Reshaping a minibinder against a Paenibacillus thioredoxin domain

The starting design is a 66-residue, three-helix minibinder lying against a largely loop-built surface of its target, a thioredoxin domain-containing protein from Paenibacillus (possibly just one domain of it).

Target: MQSPVKKELPDFLKPQNHWMIGDYLPNITIDPQSSLKLYDLIDRYLIVAVVSTTCAPCLEAMEIVNEFIESFPGYRLVILIETDDETFERAKEAFHESALLYHVPDRVLVEELKIFGYPWSYGINIEGQIIAHATCGVRRMFMNVVEPFHRFHREIR

Starting binder: MTAKEWIEKLKTLNAEELSKASKEFLMFIGLENDPKAKSEEQADEWRKEFIDYLEDNLLDEEIFKN

Modelled complex:
């Protein structure tokens, strides 16, 4: 059928105590004012991109994700960004108008989502279960996270 | 430097050099960790896993732009 599944990052490179493929990503609150939770955004699946404005590789990650949103506007994707209030307003202006972007504190991303580091991404199914995860700072690795969900999008133009 | 070029470099590294290269790669992909191989035997195991990962996931990708 298809090629073998891409290999996971070698264990010796991984930080400890992180969610893995098959685990359920926690249903964190992403906007306290509206009480919006992560799972509220799932529509058959959800791609979760996690970036920080103080992380050097995250500049390329934001470009990669933004280009993806522009090129494939039908995909379910949310951007969770660690930043300060002033910089968040600039980030909202820099992303495509259709982007779902939320300012989430570092503690929530690190301690609850247990990201491997910045930048990171998860692909979760309708139950919130992790199907794929990798850095979104390398285009090939980010597209590997997206790949399991191509089957929900018939037309690619 | 492409992943293929980097793989060839990894084959020549001792434990200390592999540990440094691993940290450089982690910084490239945005992860904070500092793995340190404690023996040449452990380094041999790590190098094999690292190369397999690079071949499967990043072959022909530009790893470092400089």
């Amino acid at each position: 059928m298809q090629s073998p599944v891409k290999k996971e990052l070698p264990d010796f490179l991984k930080p400890q105590n992180h969610w893995m493929i098959g685990d359920y990503l926690p249903n964190i609150t992403i906007d306290p004012q509206s009480s919006l939770k992560l799972y509220d955004l799932i529509d058959r699946y959800l791609i979760v991109a996690v970036v920080s404005t103080t992380c050097a590789p995250c500049l390329e990650a934001m470009e990669i994700v933004n280009e993806f949103i522009e090129s494939f506007p039908g995909y379910r994707l949310v951007i969770l960004i660690e930043t300060d209030d002033e910089t968040f307003e600039r980030a909202k202006e820099a992303f495509h108008e259709s982007a779902l972007l939320y300012h989430v504190p570092d503690r929530v991303l690190v301690e609850e989502l247990k990201i491997f580091g910045y930048p990171w991404s998860y692909g979760i199914n309708i139950e919130g279960q992790i199907i794929a995860h990798a850095t979104c700072g390398v285009r090939r690795m980010f597209m590997n996270v997206v790949e399991p969900f191509h089957r929900f999008h018939r037309e690619i133009r | 430097m492409t992943a293929k070029e980097w793989i060839e470099k990894l084959k020549t590294l001792n434990a200390e050099e592999l540990s440094k290269a691993s940290k450089e790669f982690l910084m490239f992909i945005g992860l904070e960790n500092d793995p340190k191989a404690k023996s040449e035997e452990q380094a041999d195991e790590w190098r094999k896993e690292f190369i397999d990962y690079l071949e499967d996931n990043l072959l022909d990708e530009e790893i470092f732009k400089n």

Binder helices 2 and 3 gather around target L9, P10, F12 and L13. The end of helix 2 and the following loop reach target F116, Y118, W120, T135 and V138, while the binder's tail meets target E60, R140 and M141. Every structure and binding verdict here is computed, not measured. Each candidate is built on and compared with the baseline, the best design so far.

1. Q: Binder S22 grazes target F12 and L13, F28 rests on target V138, and Y53 lies along target E8, L9 and P10. Would S22L/F28W/Y53W make the binder bind any differently?

A: Yes, it is predicted to bind more strongly, and becomes the baseline. L22 packs against target F12 and L13, W28 keeps target V138, and W53 adds target M141 and a hydrogen bond to the target's E8 backbone. Larger nonpolar side chains probably cover this greasy surface better, though their individual shares are unknown.

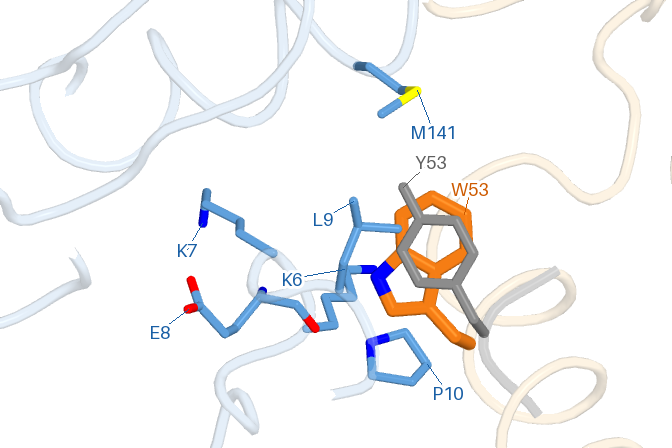
Y53W beside target E8, L9, P10 and M141, with the old side chain gray, the new one orange and target residues blue. These views use one predicted model apiece and draw its polar contacts as dashes; some don't hold up in repeat predictions, and the text doesn't count them.

2. Q: Binder W53 spans target E8 to P10 and M141, and L58 leans on target R140 and M141. Would W53L/L58D strengthen the grip?

A: No, the predicted grip is far weaker, with no reliable placement of the binder. Losing a broad ring and putting a charge beside methionine could each strip away nonpolar packing.

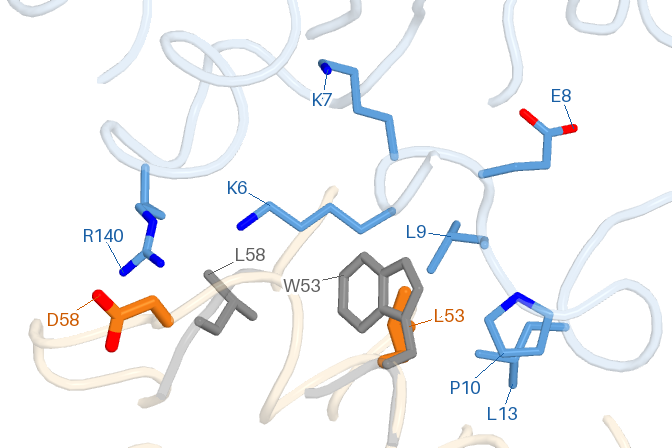
W53L/L58D laid onto the earlier pose, near target L9, P10 and R140.

3. Q: Binder K20 has no lasting target contact, E32 hydrogen-bonds backbone to backbone with target F116, and W53 sits as before. Is K20E/E32S/W53Y deleterious?

A: No, it is predicted to be about neutral, and the baseline stays. Neither E20 nor S32 engages the target, while Y53 covers target E8, L9 and P10. Tyrosine seems a workable alternative ring here.

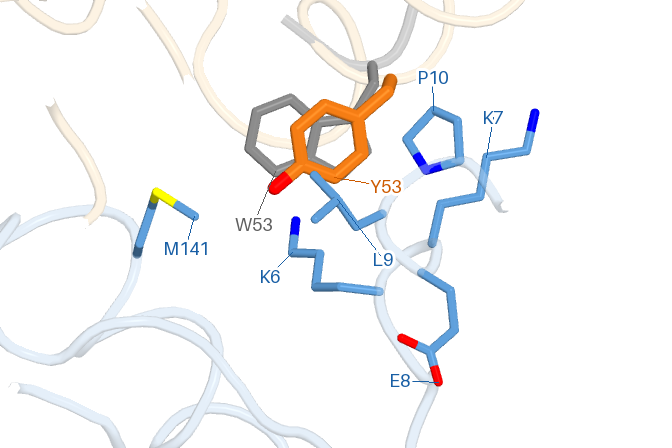
W53Y beside target E8, L9, P10 and M141.

4. Q: Binder I29 contacts target T135 and M141, L31 nestles among target P15, F116 and W120, and E32 bonds to the target's F116 backbone. True or false: I29T/L31W/E32W strengthens binding.

A: False; predicted binding falls sharply, and no convincing pose emerges. Threonine offers less nonpolar surface, and two adjacent tryptophans may crowd the loop.

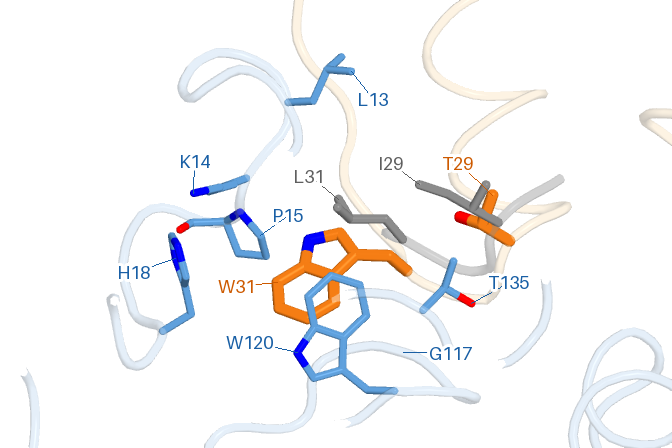
L31W and I29T near target P15, W120 and T135.

5. Q: Binder I29 sits against target T135 and M141, while P35 only brushes target F12 and L13. Say whether I29F/P35E raises binding.

A: It doesn't; the prediction is much lower, with the docking uncertain. A rigid ring may not fit isoleucine's space, or removing proline may loosen the loop.

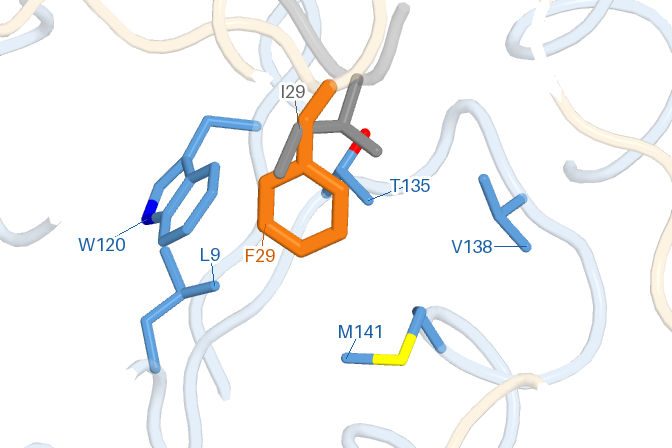
I29F near target L9, T135 and M141.

6. Q: Binder E32 has its backbone bond to target F116, and D52 has no steady partner on the target. Would E32P/D52E change binding?

A: Yes, modelled binding is stronger, and both substitutions enter the baseline. The binder shifts: P32 packs on target P15, H18 and W120 and bonds backbone to backbone with target Q16. Binder M27 reaches target P57 and P119, and K23 bonds to the target's Y118 backbone, while I29 leaves target T135. E52 stays uninvolved, so a loop stiffened by proline is the likelier explanation.

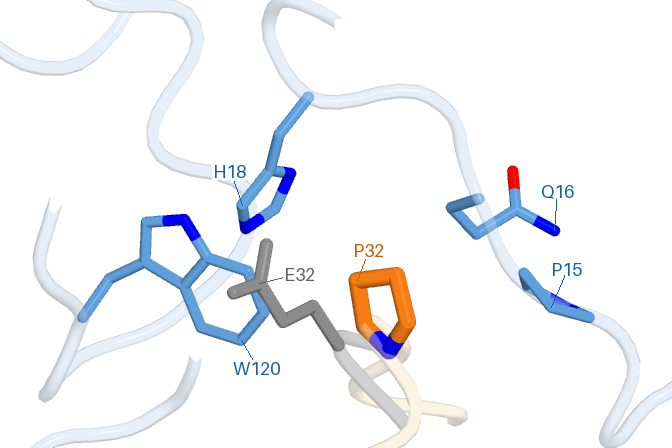
E32P beside target P15, Q16, H18 and W120, with the old binder laid onto the new pose.

7. Q: Binder W6 makes no steady target contact; W28 packs on target V138 and R140, its backbone also bonding to the latter. Would W6F/W28F tighten the grip?

A: No, the computed grip weakens greatly. F28 keeps only target V138, and the pose moves, undoing the contacts of binder K23 and M27. The smaller ring may fall short of the arginine, although W6F could also disturb the fold.

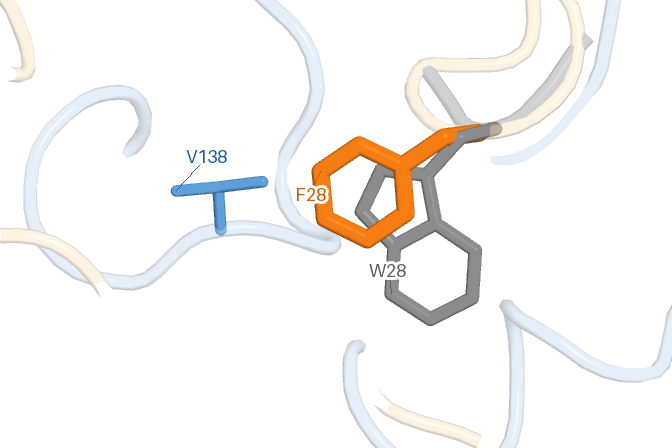
W28F beside target V138, with the old binder laid onto the new pose.

8. Q: Binder A3 has no steady target contact either, and W28 bridges target V138 and R140. Is A3V/W28F deleterious?

A: Yes, severely so in the prediction. Again the binder shifts, F28 loses target R140, and binder K23 and M27 lose their partners. The same result with a different companion substitution points toward W28F.

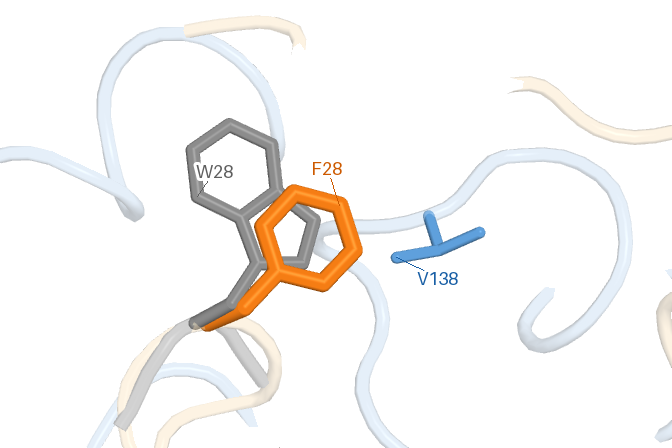
W28F next to target V138, the old binder superposed on the new pose.

9. Q: Binder E16 forms no lasting target contact, W28 holds target V138 and R140, and E49 lies on target P10 and F12. True or false: E16K/W28F/E49I strengthens binding.

A: False; binding is expected to be far weaker, and the model finds no trustworthy pose. This fits a preference for tryptophan at 28, but the other substitutions may contribute.

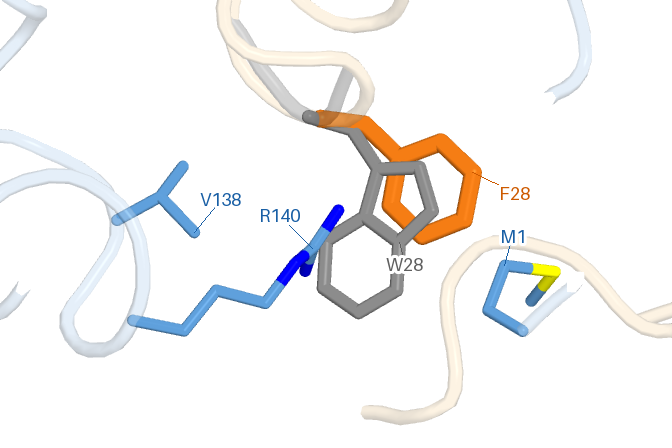
W28F laid onto the earlier pose, near target V138 and R140.

10. Q: Binder W53 now covers target L9 and P10 and bonds to the target's K7 backbone, while E61 and K65 lack steady target contacts. Say whether W53F/E61K/K65R raises binding.

A: It doesn't; predicted binding drops steeply, leaving no dependable pose. Unlike tryptophan and tyrosine, phenylalanine has no side-chain hydrogen-bond donor. That may matter, as may the tail's added positive charge.

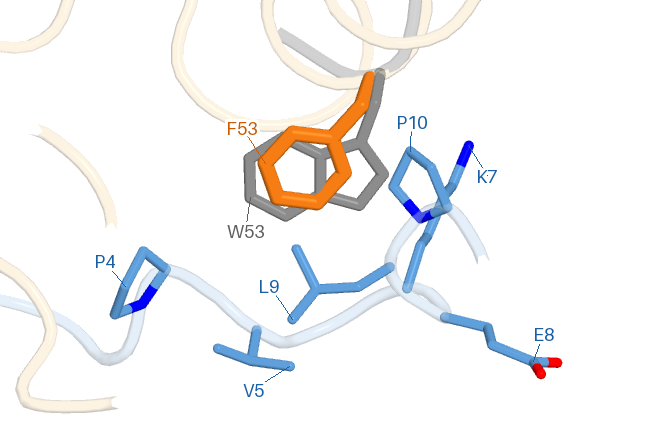
W53F laid onto the earlier pose, near target K7, L9 and P10.

11. Q: Binder W28 rests on target V138 and R140; N33 touches target Q16 and bonds to the backbone of target F12 and K14. Would W28Q/N33T alter binding?

A: Yes, it is predicted to bind more weakly. Q28 only skims tryptophan's partners, T33 packs and bonds at target L13 instead, and binder P32 loses target Q16 and H18. Lost ring packing and a rearranged loop are both plausible causes.

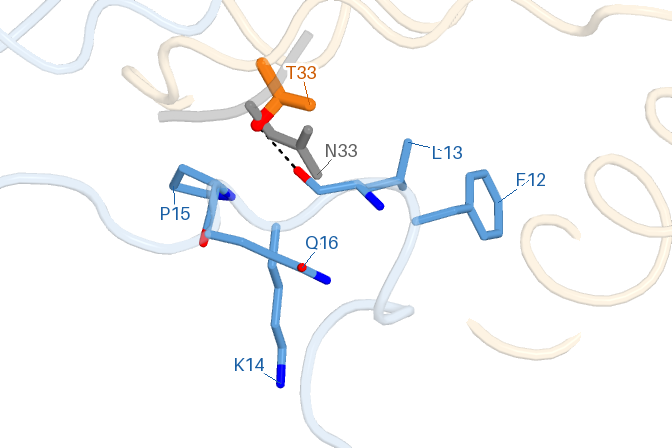
N33T beside target F12 through Q16.

12. Q: Binder P35 grazes target F12 and L13, and E49 packs against target P10 and F12. Would P35K/E49Q strengthen the grip?

A: No, the modelled grip is much weaker, and the binder's placement is unclear. The old contacts explain little. Since candidate 5 also replaced P35, the proline may help by shaping the loop.

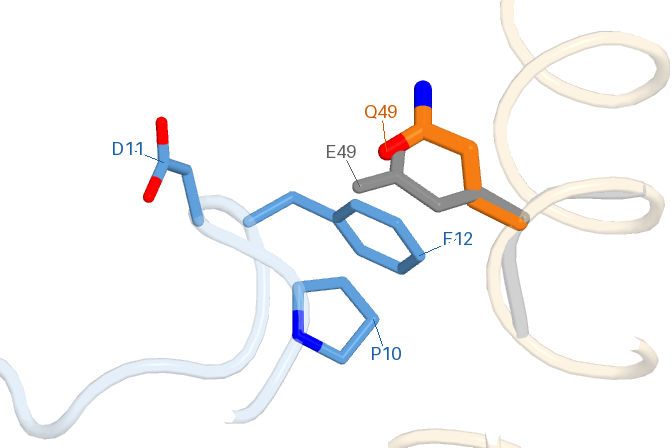
E49Q laid onto the earlier pose, near target P10, D11 and F12.

13. Q: Binder L26 packs on target L13, while L31 now only brushes target L9, L13 and P15. Is L26A/L31V deleterious?

A: Yes, the predicted loss is large. A26 scarcely reaches target L13. V31 meets target P15 and W120, but the pose shifts and binder K23 and M27 disengage. Thinner cover over target L13 is a likely cost.

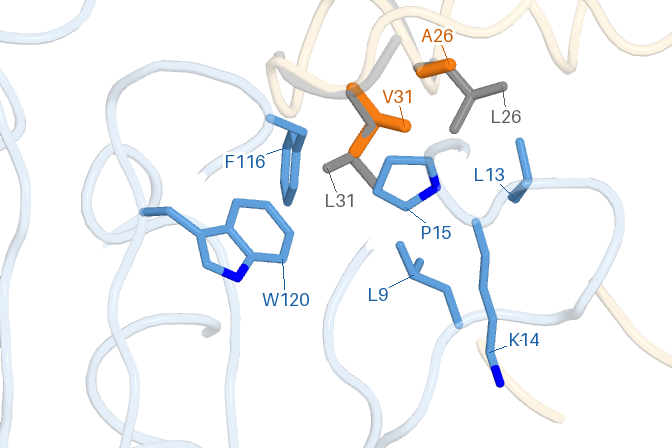
L31V and L26A near target L13, P15 and W120, with the old binder laid onto the new pose.

14. Q: Binder L22 lies on target F12 and L13, and G30 just grazes target M141. True or false: L22F/G30A strengthens binding.

A: True, predicted binding improves greatly, and this becomes the baseline. F22 keeps both partners, A30 meets target P119, and in a shifted pose binder I29 packs on target L9, T135 and M141. A broader ring and a less flexible backbone may both help. Binder K23 and M27 disengage here too, so their contacts appear dispensable.

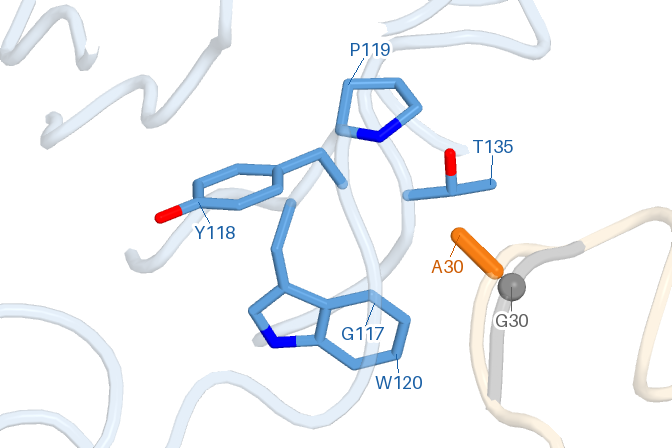
G30A near target Y118, P119 and W120, with the old binder laid onto the new pose.

15. Q: Binder I29 fits among target L9, T135 and M141, and P32 touches target F116. Say whether I29L/P32V raises binding.

A: It doesn't; computed binding is far lower, without a credible pose. Leucine branches differently from isoleucine, and valine lacks proline's backbone restraint; either could unseat this segment.

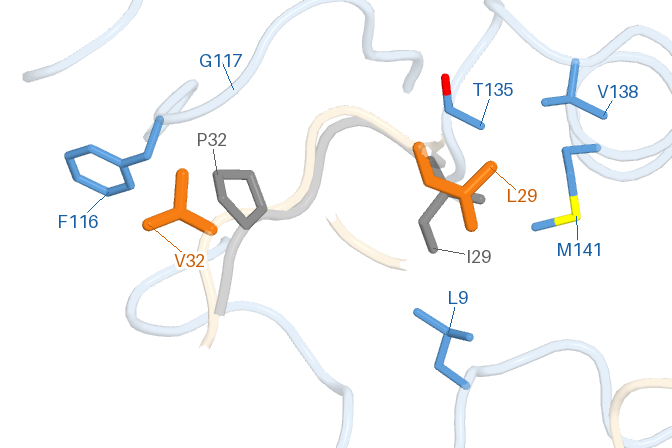
I29L/P32V near target L9, F116, T135 and M141.

16. Q: Binder I29 has those same partners, and W46 rests on target F12. Would I29L/W46I make any difference to binding?

A: Yes, it is predicted to bind far more weakly. L29 keeps only target T135, and binder L31 loses target H18 and F116. I46 still touches target F12. Isoleucine's shape seems important at 29, though losing the tryptophan may also hurt.

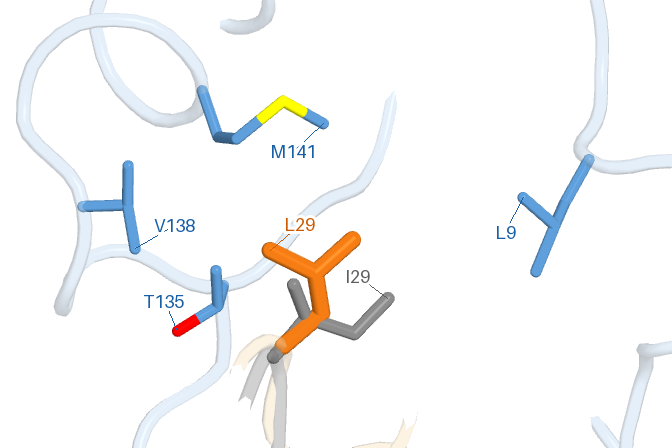
I29L near target L9, T135, V138 and M141.

17. Q: Binder E49 packs on target P10 and F12, and N66 brushes target E60. Would E49K/N66H strengthen the grip?

A: No, predicted binding stays roughly where it was, and the baseline stands. K49 keeps target F12, while H66 makes no steady contact. Position 49 probably contributes through its carbon chain more than its charge.

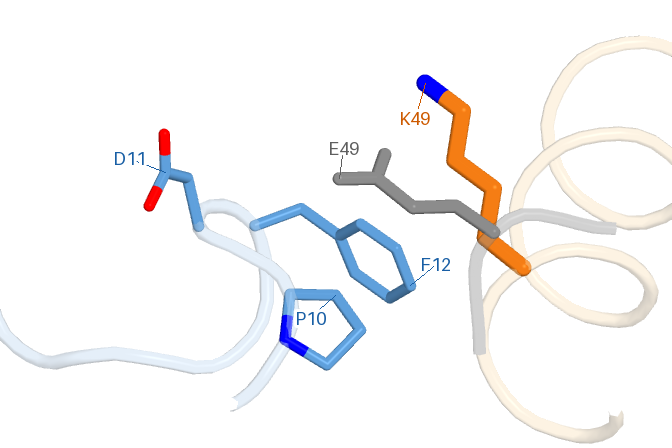
E49K beside target P10, D11 and F12.

The best design is candidate 14, which carries S22F/F28W/G30A/E32P/D52E/Y53W and is predicted to bind far better than the start, in a confidently modelled pose.

Final binder: MTAKEWIEKLKTLNAEELSKAFKEFLMWIALPNDPKAKSEEQADEWRKEFIEWLEDNLLDEEIFKN

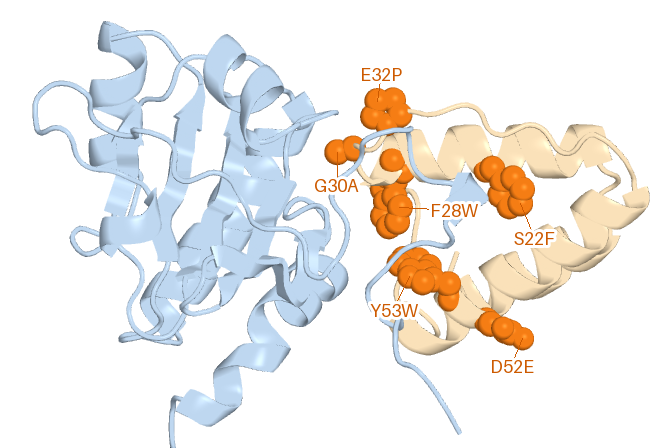
The final complex, target pale blue and binder pale orange, with side chains that differ from the start as orange spheres.

The predictions favor generous nonpolar cover of target F12 and L13, supplied by binder F22, L26, W46 and F50. They favor tryptophan at binder 28 against target V138, isoleucine at 29 among target L9, T135 and M141, and tryptophan, or perhaps tyrosine, at 53 over target L9 and P10. Binder L58 adds packing on target R140 and M141.

In the loop, they favor alanine at 30 against target P119, leucine at 31 beside target F116 and W120, prolines at 32 and 35, and asparagine at 33 for bonds to the target's backbone. They disfavor shrinking the nonpolar anchors, reshaping I29, crowding the loop or replacing P35 with a charged residue. Since the substitutions always came in groups, each single-position preference remains an inference.